Engineer: A methionine on a strand of the co-chaperonin GroES lies within reach of both CDR2 and CDR3 of our nanobody.

The target sequence is MDIRPLHDRVVLKRDERQRHSPGGILIPDTAGEKPTEGRVMAVGKGKILDNGKVRPMDLRAGDRVLFGKYSGTEVKVAGEELIVAREEDIMAVIDEPSAERNN

The starting binder is QVQLQESGGGTVQPGGSLKLSCSAAPEIWRGIALAGWFRQAPGQEREFVAGIRFYDGSTYYADSVKGRFTISRDNAMNAVYLQMNSVKAEDTAVYYCAATNRVSLTDREEGYDYWGQGTQVTVSS

Predicted complex (target, then binder):
Amino acid sequence: MDIRPLHDRVVLKRDERQRHSPGGILIPDTAGEKPTEGRVMAVGKGKILDNGKVRPMDLRAGDRVLFGKYSGTEVKVAGEELIVAREEDIMAVIDEPSAERNN
Amino acid sequence: QVQLQESGGGTVQPGGSLKLSCSAAPEIWRGIALAGWFRQAPGQEREFVAGIRFYDGSTYYADSVKGRFTISRDNAMNAVYLQMNSVKAEDTAVYYCAATNRVSLTDREEGYDYWGQGTQVTVSS
């Protein structure tokens, strides 16, 4: 099975386990309300607006993001646990030292 | 209207090297999750050559090119490359860049939505 996100949807892969902060401090997985971190695997072609035009996505494959724990729908694709969400459910892109985004 | 643009094709001697490039406008590049190269020799069906998944950099190669060709990408240049080394006469073909926002690697041309017009590679002595 394979999927292709439509419109303003994004496919995310959640970070599976606790991650150390950049300073090496262990961040416990103890609060259900904390935002979830993950990577964007794919994005749709954009949101179809009321006038029929398509607004392009602001996210792209490879972006590291924060999103709500209860956002999106969980799906299993080729043995991987993924999440399909809307772009509006993504709270932030996490900046990393390397510049993978272009312009 | 061409959404992907190949370059770098030409004539190369057997055993030589050639680097192909594939570029897209930033708005197209933003939507790519998987890119690949296909090729078509005269009188044959288009066949998969190599693919790369943008999210994790995973690569996939046809058996006929493993160890000789390398696919890579450069997000800063909005480009995907095919480095062709140790080329053989059988590598002569029109090479096509293709891309999609699907999440799984695929060697099937039906899995790709964006295509270039192709660039000719000719291996001759």

Analyst: Numbering runs sequentially along each chain, without an antibody scheme. That methionine is the target's M41, and the site extends to its N-terminal loop. All structures and binding effects here are computed predictions, not laboratory measurements.

Engineer: In CDR3, binder N101 rests against target R4 and hydrogen-bonds to the backbone of P5 and V43. What would you anticipate from N101->F?

Analyst: A predicted decline. No reliable binding arrangement emerges, perhaps because a phenyl ring cannot supply the amide's hydrogen bonds. The starting design remains the parent sequence.

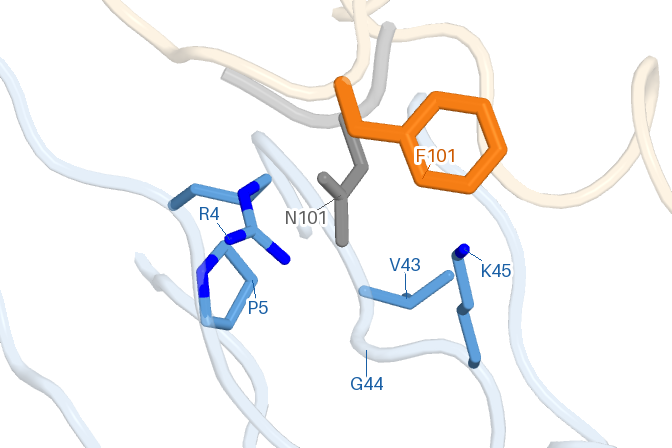
N101->F near target R4, P5 and V43, with the old side chain gray, the new one orange and target residues blue. Dashes in these pictures mark polar contacts in a single prediction; only those that persist from model to model count as bonds in the text.

Engineer: Binder R102 also touches target R4, despite their like charges. Evaluate N101->P with R102->Q.

Analyst: Predicted affinity falls sharply, and the binder's placement is uncertain. Lost hydrogen bonding at 101 could contribute, but the replacements' effects cannot be separated.

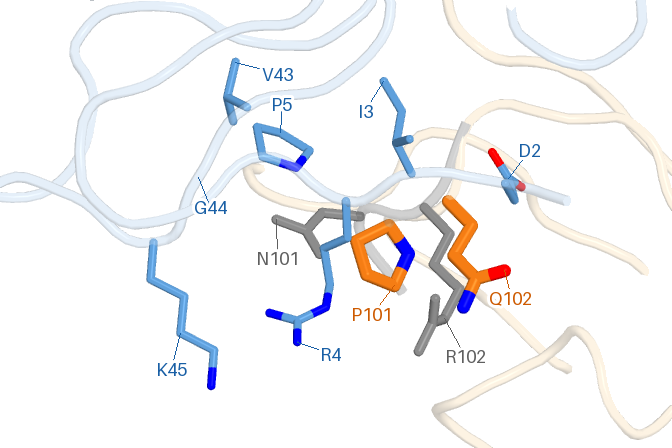
N101->P and R102->Q near target R4, P5 and V43.

Engineer: Binder S104 touches target D2, hydrogen-bonding through side chain and backbone. Does S104->L leave affinity intact?

Analyst: Predicted affinity actually increases. Leucine keeps the backbone bond and D2 contact while reaching target V77 and A78. A nonpolar group apparently suits this spot better than a hydroxyl. This becomes the parent sequence.

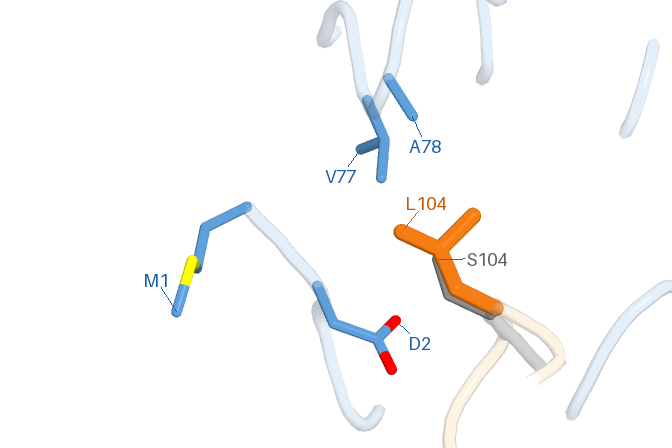
S104->L near target D2, V77 and A78.

Engineer: Binder V103 nestles against target I3, V11 and M41, its backbone bonding to D2 and I3. What would you expect from V103->F with N101->P, at the asparagine beside target R4?

Analyst: A large predicted decline. The ring additionally reaches target A42, V77 and L82, but the hydrogen bonds from binder 101, 103 and 104 disappear, and binder R102 shifts from target R4 to D2. Extra hydrophobic contact seemingly cannot offset a displaced loop.

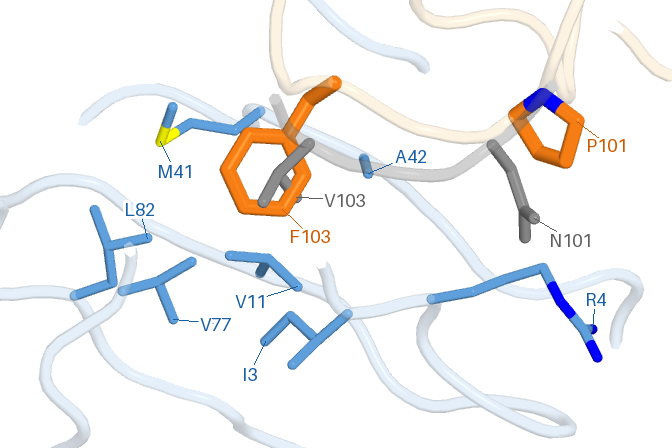
V103->F and N101->P near target I3, R4, V11 and M41.

Engineer: In the parent sequence, Y55 of CDR2 lies against target K13, R39 and M41. Evaluate Y55->F together with V103->F at the hydrophobic patch.

Analyst: Computed affinity drops steeply, with no dependable placement. Crowding at 103 is plausible, though the missing tyrosine hydroxyl may also matter.

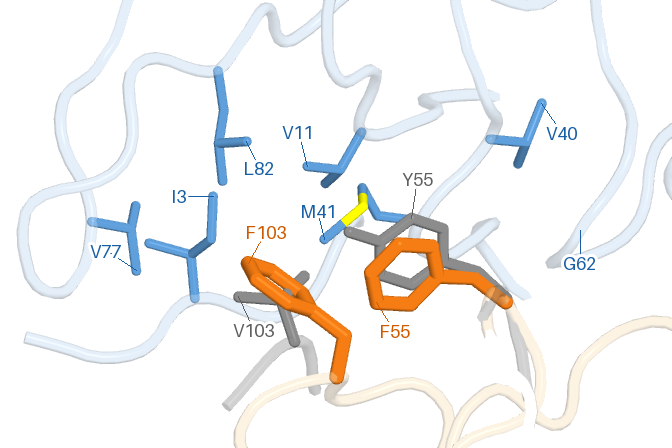
V103->F and Y55->F near target I3, V11 and M41.

Engineer: Does R102->N alone, removing the binder's positive charge beside target R4, preserve affinity?

Analyst: No, predicted affinity drops greatly, and the complex is poorly defined. Relieving repulsion sounds helpful, but arginine's long side chain may provide packing or loop support that asparagine cannot.

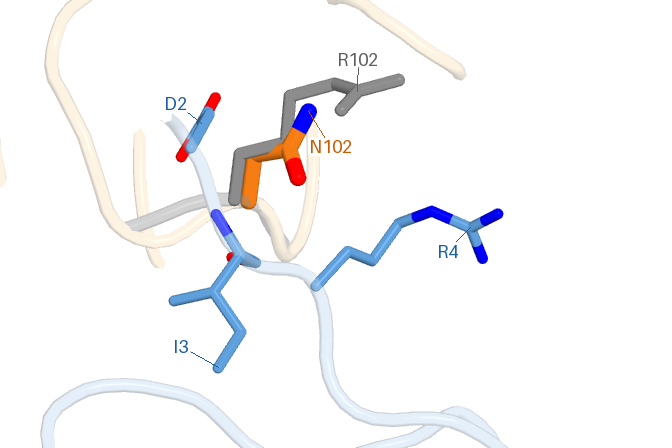
R102->N near target D2, I3 and R4.

Engineer: What would you anticipate from V103->L, where the binder's valine meets target I3, V11 and M41?

Analyst: A decline in modelled binding. Leucine adds target V77 but loses the backbone bond to I3. The larger side chain may push the two backbones out of alignment.

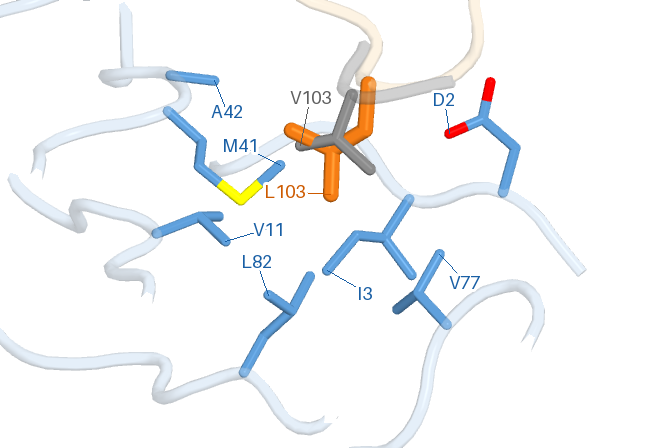
V103->L near target I3, V11, M41 and V77.

Engineer: Evaluate V103->I at that patch with L104->R, where the binder's leucine touches target D2, V77 and A78.

Analyst: Predicted affinity decreases. Isoleucine retains valine's contacts, while arginine loses V77 and forms no salt bridge with D2. Either extra bulk at 103 or charge at 104 could be responsible.

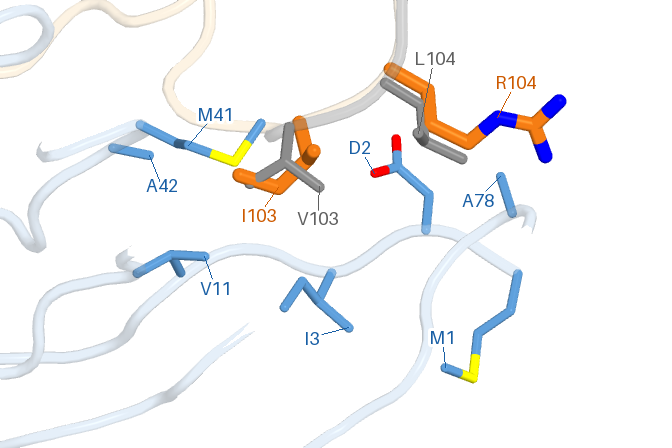
V103->I and L104->R near target D2, I3, M41 and A78.

Engineer: Binder F54 in CDR2 only grazes target A61. Does affinity survive F54->M?

Analyst: It is predicted to drop. Methionine is equally peripheral, and binder R30 gains contact with target D58 and L59. These contacts do not explain the loss.

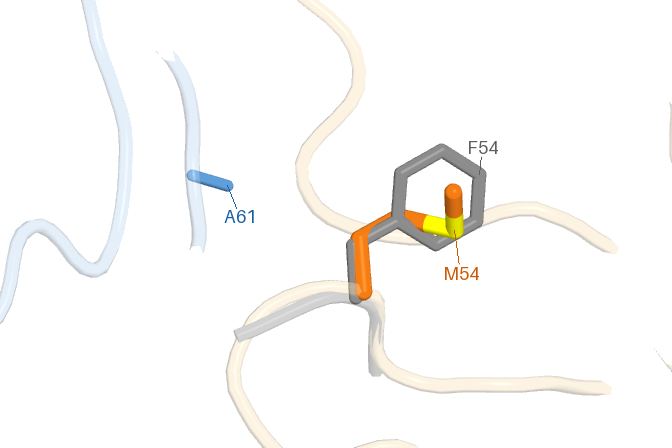
F54->M near target A61.

Engineer: What would you expect from V103->M, a flexible replacement for the binder's valine against target I3, V11 and M41?

Analyst: Weaker predicted binding. The same contacts and backbone bonds remain, so the cause is unclear. Together with leucine, it suggests that valine's compact shape matters beyond hydrophobicity.

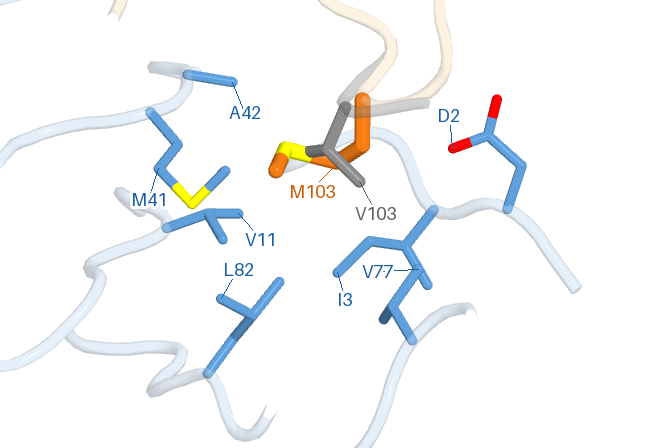
V103->M near target I3, V11 and M41.

Engineer: Binder G31 in CDR1 scarcely reaches target V43. Evaluate G31->P.

Analyst: Predicted affinity increases. Proline settles against target K45, and its ring may also stiffen the loop, lowering the cost of ordering it on binding. It joins L104 in the parent sequence.

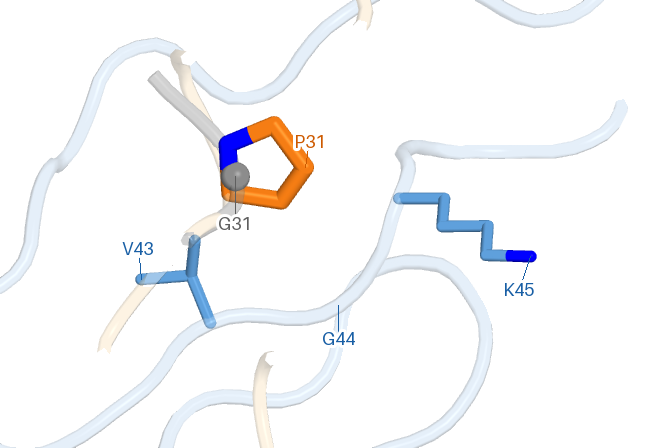
G31->P near target V43, G44 and K45.

Engineer: Binder A33 touches target A42, and binder L104 touches target D2, V77 and A78. Do A33->S and L104->V together leave affinity intact?

Analyst: Computed affinity rises, and both enter the parent sequence. Serine keeps A42, valine keeps D2 and its backbone bond, and binder R30 gains contact with target R60. Neither replacement can take sole credit, but touching V77 and A78 appears dispensable.

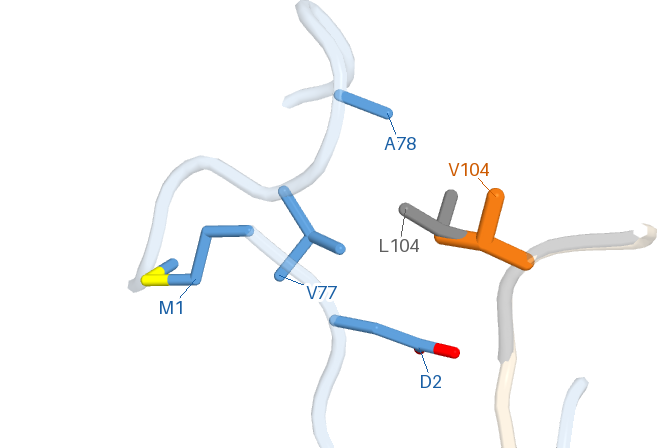
L104->V near target D2, V77 and A78.

Engineer: Binder R30 now hydrogen-bonds to the backbone of target M57 and D58 and leans on the like-charged R60. What would you anticipate from R30->Q?

Analyst: Essentially no predicted change. Glutamine bonds to the backbone of target M57 and L59, so reduced repulsion may balance the lost R60 contact. The parent sequence keeps arginine.

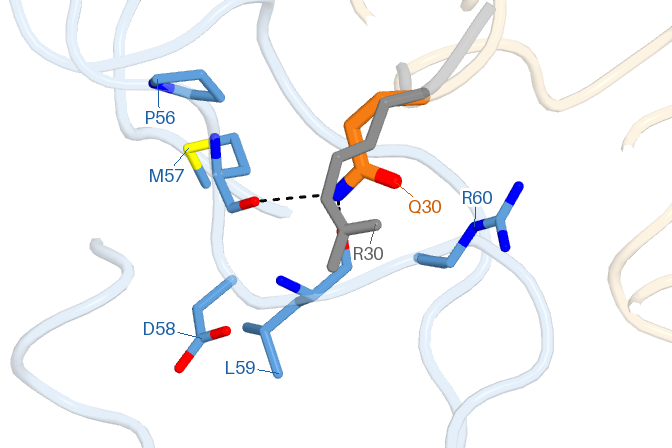
R30->Q near target M57, D58, L59 and R60.

Engineer: Evaluate V104->K, where the binder's valine sits against target D2 and bonds to it through the backbone.

Analyst: Modelled affinity decreases. Lysine keeps those contacts but, like arginine, makes no salt bridge. Its charge may lose hydration without compensation, consistent with this position favoring nonpolar side chains.

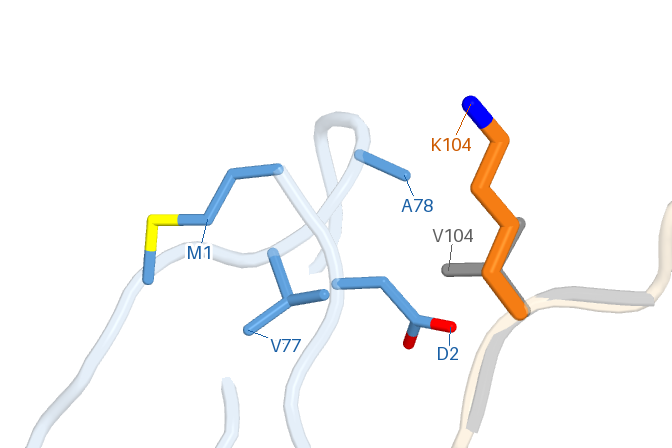
V104->K near target D2, V77 and A78.

Engineer: Does R30->Y preserve affinity, given the binder arginine's contacts with target M57, D58 and R60?

Analyst: Yes, predicted affinity is about the same. Tyrosine lies against target M57, L59 and R60, while arginine's hydrogen bonds disappear, as does one from binder framework N78 to target R60. Packing seemingly substitutes for polar contacts here. The parent sequence stays.

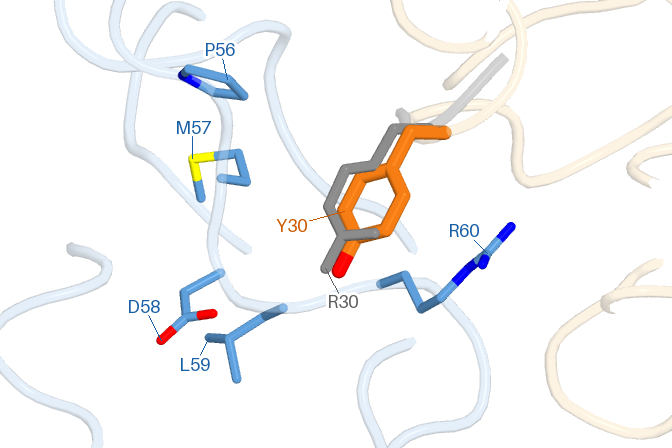
R30->Y near target M57, L59 and R60.

Engineer: Binder Y55 currently touches target R39 and M41, and binder N101 still contacts target R4, P5 and V43. What would you expect from Y55->F with N101->P?

Analyst: A large predicted decline. Phenylalanine keeps tyrosine's contacts and adds target K13, while proline retains only R4. Binder R102 loses target R4, and binder R30 loses target D58 and R60. Every variant lacking N101 fares worse, which implicates its lost hydrogen bonds, although Y55->F is never assessed alone.

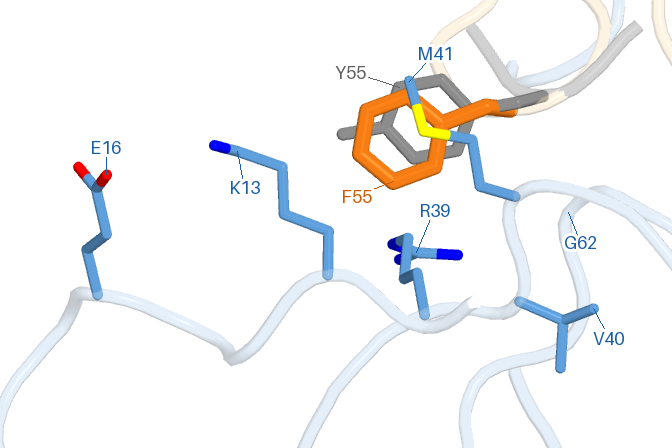
Y55->F near target K13, R39 and M41.

Engineer: Which design comes out best overall?

Analyst: The one carrying G31->P, A33->S and, by way of leucine, S104->V. It is predicted to bind far better than the start, with a confidently modelled interface.

Its sequence is QVQLQESGGGTVQPGGSLKLSCSAAPEIWRPISLAGWFRQAPGQEREFVAGIRFYDGSTYYADSVKGRFTISRDNAMNAVYLQMNSVKAEDTAVYYCAATNRVVLTDREEGYDYWGQGTQVTVSS

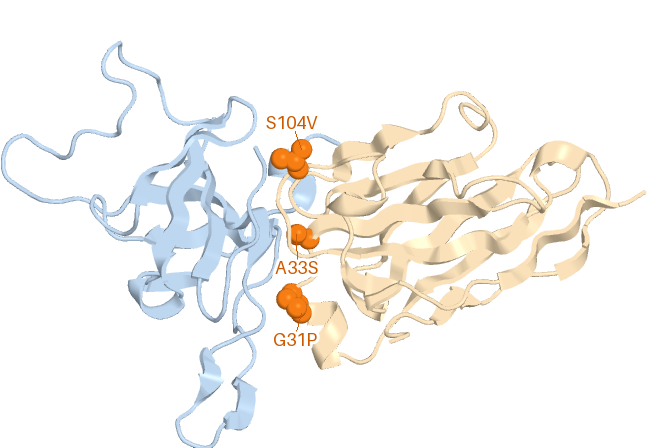
The final complex, with the target pale blue, the binder pale orange and side chains that differ from the start as orange spheres.

Engineer: So what does this target want from a binder?

Analyst: The predictions favor a closely fitted CDR3 along the target's N-terminal loop. That means asparagine at binder 101 for the backbone of target P5 and V43, and arginine at 102 despite neighboring target R4. At 103 they favor valine against target I3, V11 and M41, with backbone bonds to D2 and I3, and at 104 a nonpolar valine or leucine.

Around that core, they favor proline at binder 31 against target K45, a small residue at 33 against target A42, and retaining binder F54 and Y55, though the evidence for tyrosine is confounded. Binder position 30 tolerates arginine, glutamine or tyrosine. The changes to avoid are removing the amide at 101, shortening 102, enlarging 103 and placing a positive charge at 104.